The target was the helicase ATP-binding domain of the yellow fever virus genome polyprotein.

Target sequence: PTMLKKGMTTILDFHPGAGKTRRFLPQILAECARRRLRTLVLAPTRVVLSEMKEAFHGLDVKFHTQAFSAHGSGREVIDAMCHATLTYRMLEPTRVVNWEVIIMDEAHFLDPASIAARGWAAHRARANESATILMTATPPGTSDEFPHSNGEIEDVQ

Starting minibinder sequence: MKVKIEVELDDKPITVTVPGNGAAVIDLKNSSLLLIVVDLKGEIKAKVIDKDNRATPLPAKIVEVIEQ

A model of the two together, with the target as the first chain:
């Protein structure tokens, strides 16, 4: 689908109970895996991440809950972690992995770590390095719907 | 409430305005990203992330609090 094209940022607005985690995510992740696209799934909380683990039964997904384990099939192209896990890895003096598809669940969260993760994900798409999908069940209602803090650089005096 | 933050970028100070307890994500030239996070304790972390996702920390400090 077009939403998996590098350079695209897609916003998906799901009604509560529409099967975002149990139907849509597994389908799109299976497509990512079939195309061998390195994919990142971002969950807002550990509870949601646990729900994803059950919903993604049958998919080869590496879940990052604490210290990263290298154990797995060796064929995983999908990483799943919390928004904050990604952000704090970006704030450490380590290199952030190049994911080709970035899917952010509950993209409307306003926590600083979530805002930073969302901003990074959108930047990767603008840099033509990823296809980015922002999902929410809470409609912002406008085309300005996700406050991403694009702070303004002021003139240096 | 907003917070004005001074960051040293390429040996030049720049100023970025960020919502309190928020983050700023700014596209830079050369496909780099300036990331600034102000956490719940008021600590500031700033980094440049380049096209290859290589992160470089930057000095940053609050220089003004803007009331609204």
């Amino acid at each position: 689908p077009t939403m998996l094209k590098k350079g695209m940022t897609t916003i998906l607005d799901f009604h509560p109970g529409a099967g975002k985690t149990r139907r849509f995510l597994p389908q799109i992740l299976a497509e990512c895996a079939r195309r061998r696209l390195r994919t990142l799934v971002l969950a807002p909380t550990r509870v949601v991440l646990s729900e994803m683990k059950e919903a993604f039964h049958g998919l080869d997904v590496k879940f990052h809950t604490q210290a990263f384990s290298a154990h797995g099939s060796g064929r995983e192209v999908i990483d799943a972690m919390c928004h904050a896990t990604l952000t704090y890895r970006m704030l450490e003096p380590t290199r952030v992995v190049n994911w080709e598809v970035i899917i952010m669940d509950e993209a409307h969260f306003l926590d600083p770590a979530s805002i930073a993760a969302r901003g990074w994900a959108a930047h990767r798409a603008r840099a033509n390095e990823s296809a980015t999908i922002l999902m929410t069940a809470t409609p912002p209602g406008t085309s300005d719907e996700f406050p991403h803090s694009n702070g303004e650089i002021e003139d240096v005096q | 409430m907003k917070v004005k933050i001074e960051v040293e970028l390429d040996d030049k100070p720049i100023t970025v305005t960020v919502p309190g307890n928020g983050a700023a994500v700014i596209d830079l030239k050369n496909s780099s990203l300036l990331l600034i996070v102000v956490d719940l304790k008021g600590e500031i972390k700033a980094k440049v992330i380049d096209k290859d996702n290589r992160a470089t920390p930057l000095p940053a400090k609050i220089v003004e609090v803007i009331e609204q």

Every structure and binding effect described here was predicted by computation, and none was measured in a laboratory.

The first variant changed the binder's valine 25 to leucine, isoleucine 49 to alanine and lysine 51 to methionine. It was predicted to be affinity-lowering, so the starting design remained the parent, the design to beat. Val25 had rested on target Gly119, Ile49 had met target Met90, and Lys51 had formed a salt bridge with target Glu129. The variant could not be placed reliably, so crowding, lost packing and the missing charge were only possible explanations.

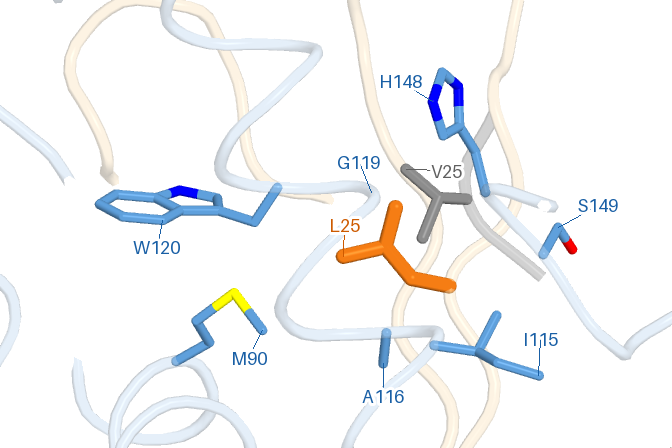
Valine 25 to leucine is shown near target Gly119 and Ser149, with the old side chain gray, the new one orange and target residues blue. Only one of the repeated predictions is pictured each time, with dashes for its possible hydrogen bonds; a bond that most other predictions lack is treated as absent in the text.

Next came proline 13 to alanine, leucine 33 to asparagine and proline 59 to glutamate. The expected effect was weaker binding, and the parent stayed. Neither proline had made much contact, but Leu33 had lain against target Trp120 and His123. No dependable complex emerged, though a small polar amide would plausibly cover those rings less well than leucine.

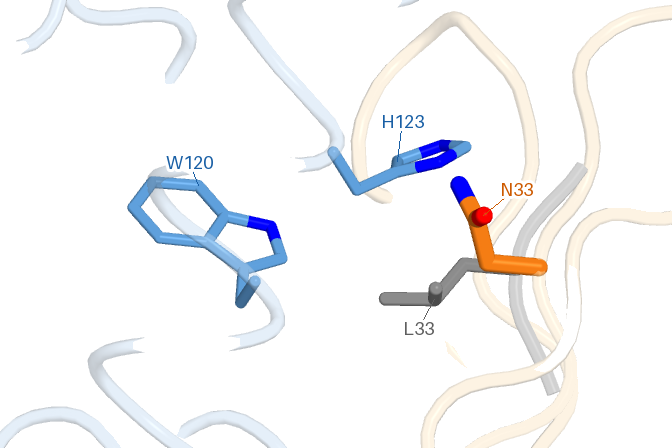
Leucine 33 to asparagine is shown beside target Trp120 and His123, with the variant laid onto the parent's pose.

For proline 13 to lysine with valine 25 to threonine, the computed call was that binding went sharply up, and this variant became the parent. Pro13 had grazed target Val156, and Lys13 only brushed target Asp155 through Gln157. Thr25 kept valine's contact with target Gly119, while its backbone hydrogen bond moved from target Ser149 to His148. These small shifts hardly explained so large a gain. Removing proline may have freed the strand to pair with the target, or threonine may have suited a partly polar site by adding a hydroxyl to valine's shape.

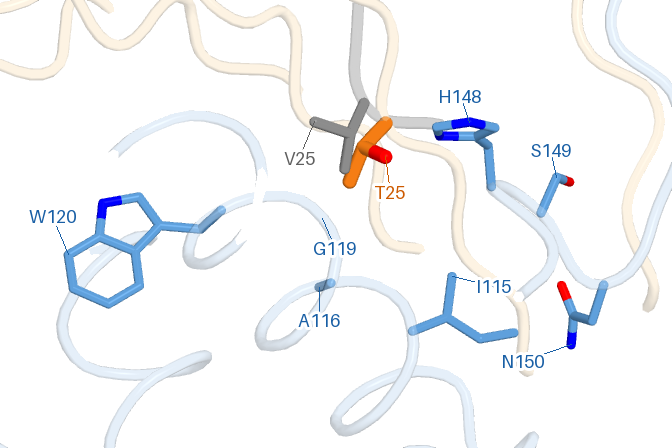
Valine 25 to threonine is shown with target Gly119, His148 and Ser149.

The variant with isoleucine 44 to valine, lysine 47 to serine and arginine 54 to tyrosine was modelled as strongly affinity-enhancing, and all three edits passed into a new parent. Position 44 had no lasting contact either way. Lys47 had hydrogen-bonded to the target backbone at Leu91 and Glu92; the shorter Ser47 bonded at Met90 and still touched Leu91. Tyr54 kept the packing on target Arg95 and added a hydrogen bond, perhaps also relieving repulsion between two arginines. Elsewhere, binder Lys13, Thr15 and Thr17 gained hydrogen bonds along the target strand from Glu154 to Gln157, while binder Ala23, Lys51 and Asn53 lost others. No single edit could take the credit.

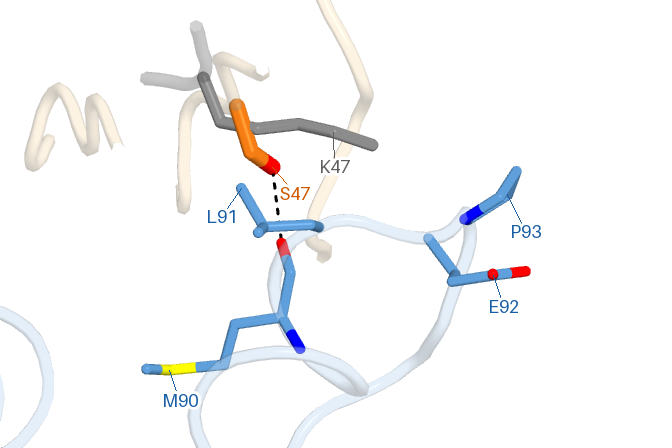
Lysine 47 to serine is shown against target Met90, Leu91 and Glu92.

The predicted effect of isoleucine 14 to leucine, serine 47 to aspartate and tyrosine 54 to glutamate was much weaker binding, and the edits were dropped. In the parent, these positions had met target Ile153, Met90 and Arg95, respectively. The variant's placement was uncertain. One suspect was Asp47, whose negative charge would sit poorly beside the target's backbone carbonyls and greasy Leu91.

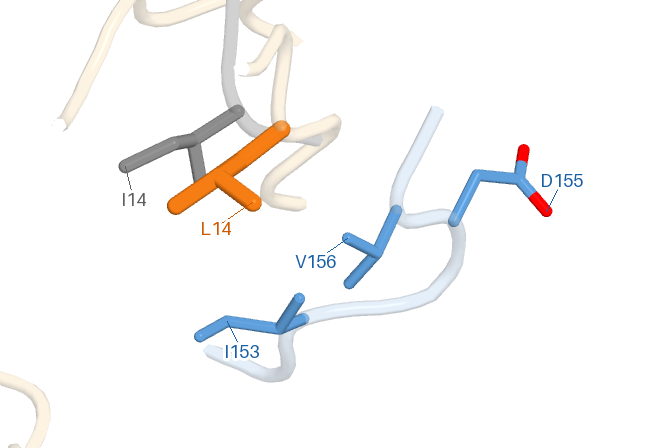
Isoleucine 14 to leucine is shown near target Ile153, Asp155 and Val156.

On alanine 24 to proline with tyrosine 54 to phenylalanine, the call was that predicted binding went down, so the parent was kept. Ala24 had skimmed the target loop from Ser149 to Gly151, and Pro24 skimmed only Gly151. Phe54 lay against target Thr94 and Arg95 without tyrosine's hydrogen bond. The missing hydroxyl may have mattered, but so may proline, which fits badly within a strand.

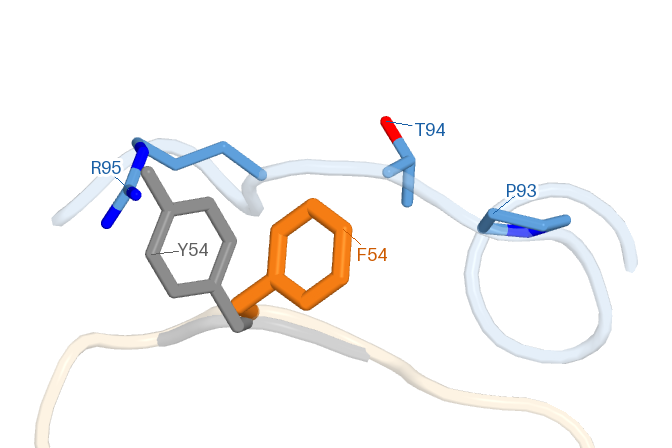
Tyrosine 54 to phenylalanine is shown beside target Thr94 and Arg95.

A variant combining lysine 13 to glutamate, isoleucine 49 to valine and alanine 55 to glycine was computed to be strongly affinity-lowering and was set aside. The backbones of Lys13 and Ala55 had paired with target Gln157 and Thr94, and both Ile49 and Ala55 had leaned on target Met90. There was no trustworthy structure to inspect, but trimming both side chains may have uncovered that methionine, and glycine may have loosened the strand.

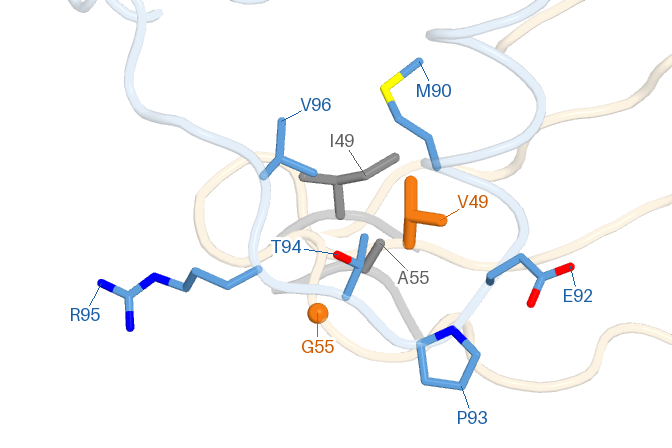
Alanine 55 to glycine and isoleucine 49 to valine are shown near target Met90 and Thr94, with the variant overlaid on the parent's pose.

With lysine 12 to glutamate and alanine 24 to serine, binding was expected to get much weaker, and the parent stood. Lys12 had packed along target Val156 and Gln157, whereas Ala24 had made only glancing contact. The variant found no convincing position. Reversing a charge near the target's acidic Glu154 and Asp155 was a possible cause, inseparable here from the serine edit.

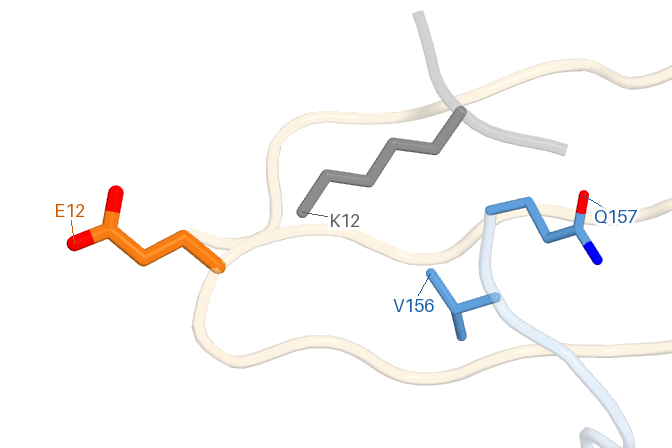
Lysine 12 to glutamate is shown by target Val156 and Gln157, with the variant superimposed on the parent's pose.

For asparagine 53 to tyrosine with tyrosine 54 to histidine, modelled binding came out about flat, leaving the parent in place. Tyr53 kept the backbone pairing with target Val96 and traded a hydrogen bond to target Arg124 for bonds to Asn98 and Glu129. His54 still touched target Arg95 but no longer hydrogen-bonded to it, and binder Lys12 slipped off target Gln157. Gains and losses may have cancelled.

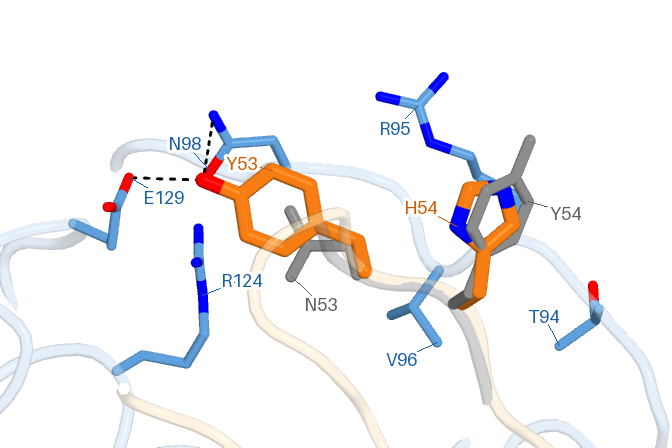
Asparagine 53 to tyrosine and tyrosine 54 to histidine are shown among target Arg95, Val96, Asn98 and Glu129.

The pairing of alanine 23 to valine with valine 37 to tyrosine was predicted to lower affinity greatly and was not kept. Val23 retained alanine's contacts with target Pro112, Ile115 and Ala116 and added hydrogen bonding to target Asn150. Val37 had touched only target Leu91, while Tyr37 also reached target Thr87, Tyr88, Pro112 and Ala113. However, binder Val16 lost target Gly151, and binder Lys45 lost target Leu91. The extra bulk may have made new contacts at the cost of the overall fit.

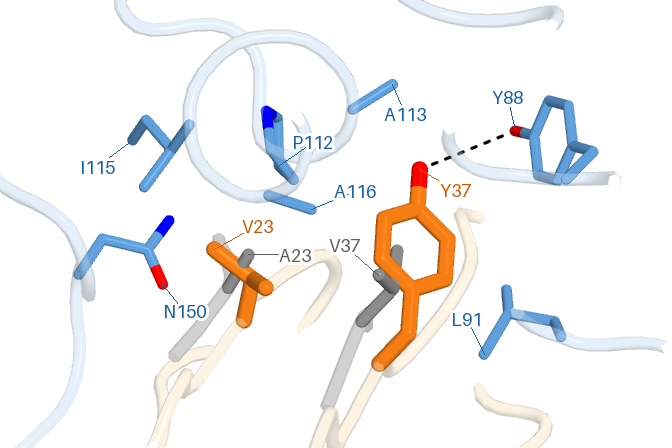
Alanine 23 to valine and valine 37 to tyrosine are shown with target Tyr88, Leu91, Pro112 and Ile115.

The computed effect of lysine 13 to leucine with alanine 46 to valine was that binding got neither clearly stronger nor weaker, and the parent was retained. Position 46 stayed at the fringe of target Leu91. Leu13 gave up the backbone bond to target Gln157, and binder Lys4 lost its salt bridge to target Glu154. Apparently neither those contacts nor lysine itself at position 13 was essential.

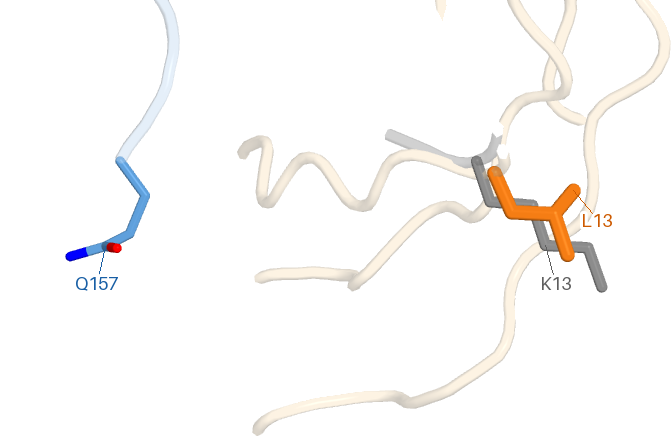
Lysine 13 to leucine is shown near target Gln157.

Then came lysine 13 to arginine, alanine 23 to aspartate and alanine 24 to methionine. The predicted call was binding far down, and the parent carried on. Arg13 preserved the backbone bond to target Gln157, and Met24 settled on target Gly151. Asp23 kept target Pro112 but lost Ile115 and Ala116, suggesting that this nonpolar patch disfavored a charge. Farther away, binder Asn53 exchanged its bond to target Arg124 for bonds to the target backbone.

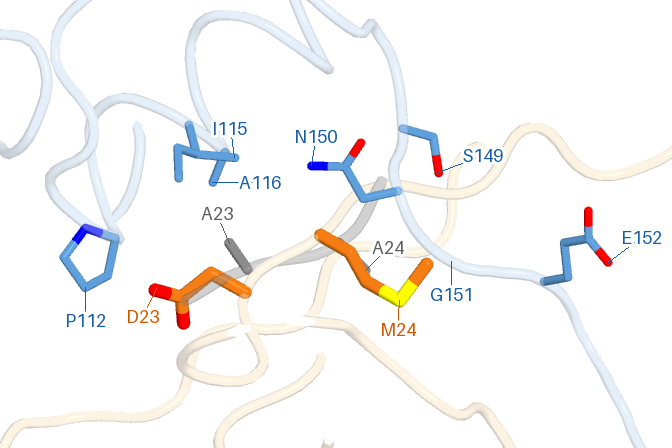
Alanine 23 to aspartate and alanine 24 to methionine are shown near target Pro112, Ile115, Ala116 and Gly151.

Another variant joined lysine 13 to arginine with leucine 33 to lysine and isoleucine 49 to asparagine. It was modelled as severely affinity-lowering and was discarded. Leu33 had covered target Trp120 and His123, and Ile49 had covered target Met90. The new contacts could not be read with confidence, but putting polar side chains at both hydrophobic sites seemed a likelier cause than the conservative arginine edit.

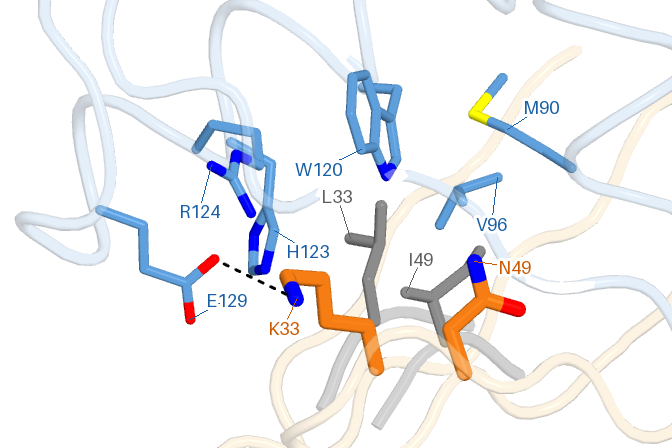
Leucine 33 to lysine and isoleucine 49 to asparagine are shown with target Met90, Trp120 and His123.

After aspartate 27 to glutamate and proline 57 to serine, binding was expected to be much the same, so the parent did not change. Glu27 kept the hydrogen bond to target His123 and the salt bridge to target Arg126, and its longer chain packed against both. Pro57 had rested on target Glu92 and Pro93; Ser57 kept Pro93 and bonded to the backbone of target Leu91. Binder Ser31 lost its bond to target His123. Either acid seemed able to serve at position 27.

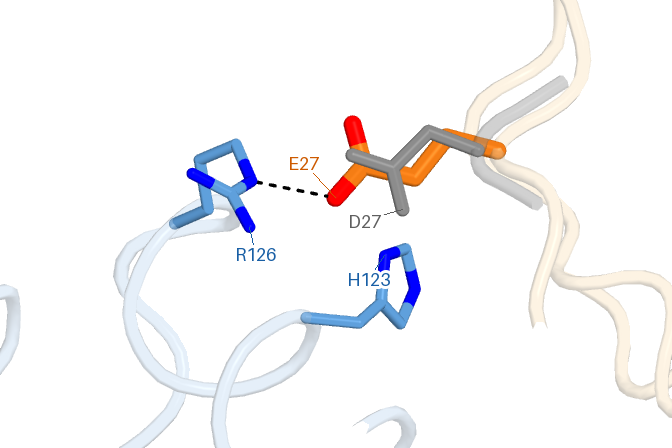
Aspartate 27 to glutamate is shown beside target His123 and Arg126.

For leucine 35 to phenylalanine, tyrosine 54 to isoleucine and alanine 55 to glycine, computed binding was steeply down, and none was carried forward. Phe35 added target Thr87 to leucine's contacts with Met90, Leu91 and Ala116. Ile54 touched target Arg95 without a hydrogen bond, and Gly55 kept its backbone pairing but lost target Met90. Binder Ile49 gained target Val96, while binder Lys12 lost target Gln157. Glycine 55 had now appeared in two large predicted losses, although never alone, and crowding by phenylalanine was also possible.

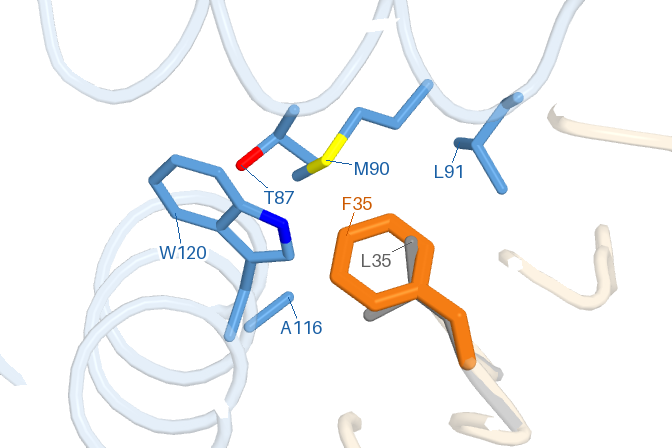
Leucine 35 to phenylalanine is shown among target Thr87, Met90, Leu91 and Ala116.

The variant with isoleucine 26 to leucine and tyrosine 54 to glutamate was predicted to be roughly affinity-preserving and did not replace the parent. Leu26 sat on target Gly151 and Ile153 as isoleucine had. Glu54 formed a salt bridge with target Arg95, plausibly making up for tyrosine's packing and hydrogen bond. This suggested that the earlier loss involving Glu54 owed more to Asp47 or Leu14.

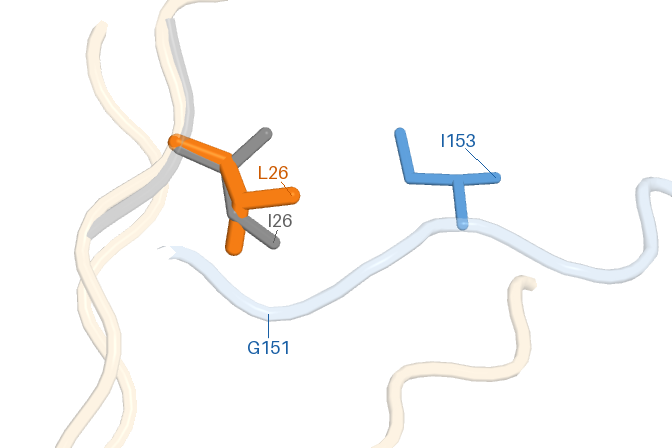
Isoleucine 26 to leucine is shown against target Gly151 and Ile153.

The modelled effect of threonine 17 to leucine with serine 31 to asparagine was binding neither noticeably stronger nor weaker, and the parent remained. Thr17 had hydrogen-bonded to target Glu154, whereas Leu17 paired through its backbone with target Glu152. Asn31 kept the backbone bond to target His123 and added contact with target Ala127. Both positions appeared to have some latitude.

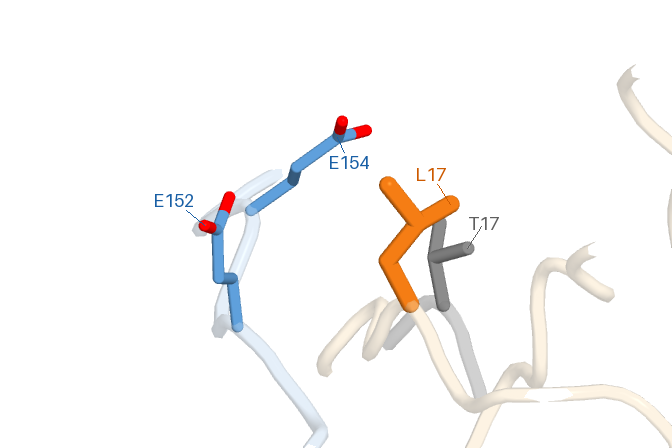
Threonine 17 to leucine is shown near target Glu152 and Glu154.

The best design overall was therefore the fourth variant, predicted to bind far better than the start, with a confidently modelled interface. It carried proline 13 to lysine, valine 25 to threonine, isoleucine 44 to valine, lysine 47 to serine and arginine 54 to tyrosine.

Final sequence: MKVKIEVELDDKKITVTVPGNGAATIDLKNSSLLLIVVDLKGEVKASVIDKDNYATPLPAKIVEVIEQ

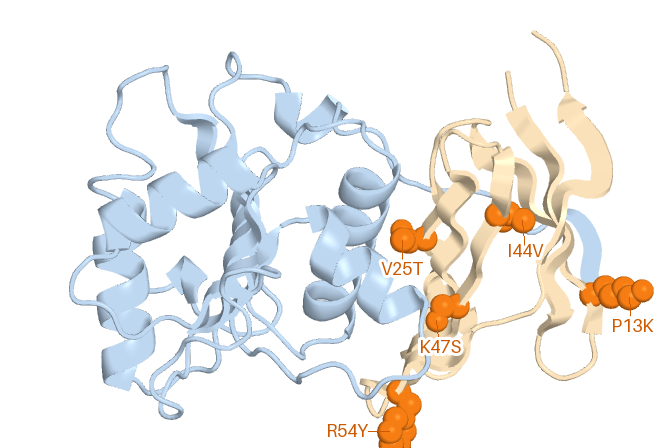
The whole final complex is shown with the target pale blue, the binder pale orange and the side chains that differ from the start as orange spheres.

What the predictions favored against this target, with the caution that edits always came in groups, was a hydrophobic centre of modest side chains. Binder Leu35, Val37, Ile49 and Ala55 covered the target's Met90 and Leu91, binder Leu33 lay on target Trp120 and His123, and small binder Ala23 fitted against target Pro112, Ile115 and Ala116. Backbone pairing flanked that centre, joining binder positions 13 and 15 to the target strand from Glu154 to Gln157, and positions 53 and 55 to target Val96 and Thr94. Aliphatic side chains at binder positions 14, 16 and 26 gathered around target Ile153.

Among polar contacts, the predictions favored small hydroxyl side chains at binder positions 25 and 47, which in the final model bonded to target Ser149 and the Met90 backbone. They accepted either acid at 27 facing target Arg126, and tyrosine, histidine or glutamate at 54 facing target Arg95. They disfavored variants that put polar residues at binder positions 23, 33 or 49, added bulk at 23, 35 or 37, trimmed 49 or 55, placed proline at 24, or brought negative charge to 12, 13 or 47.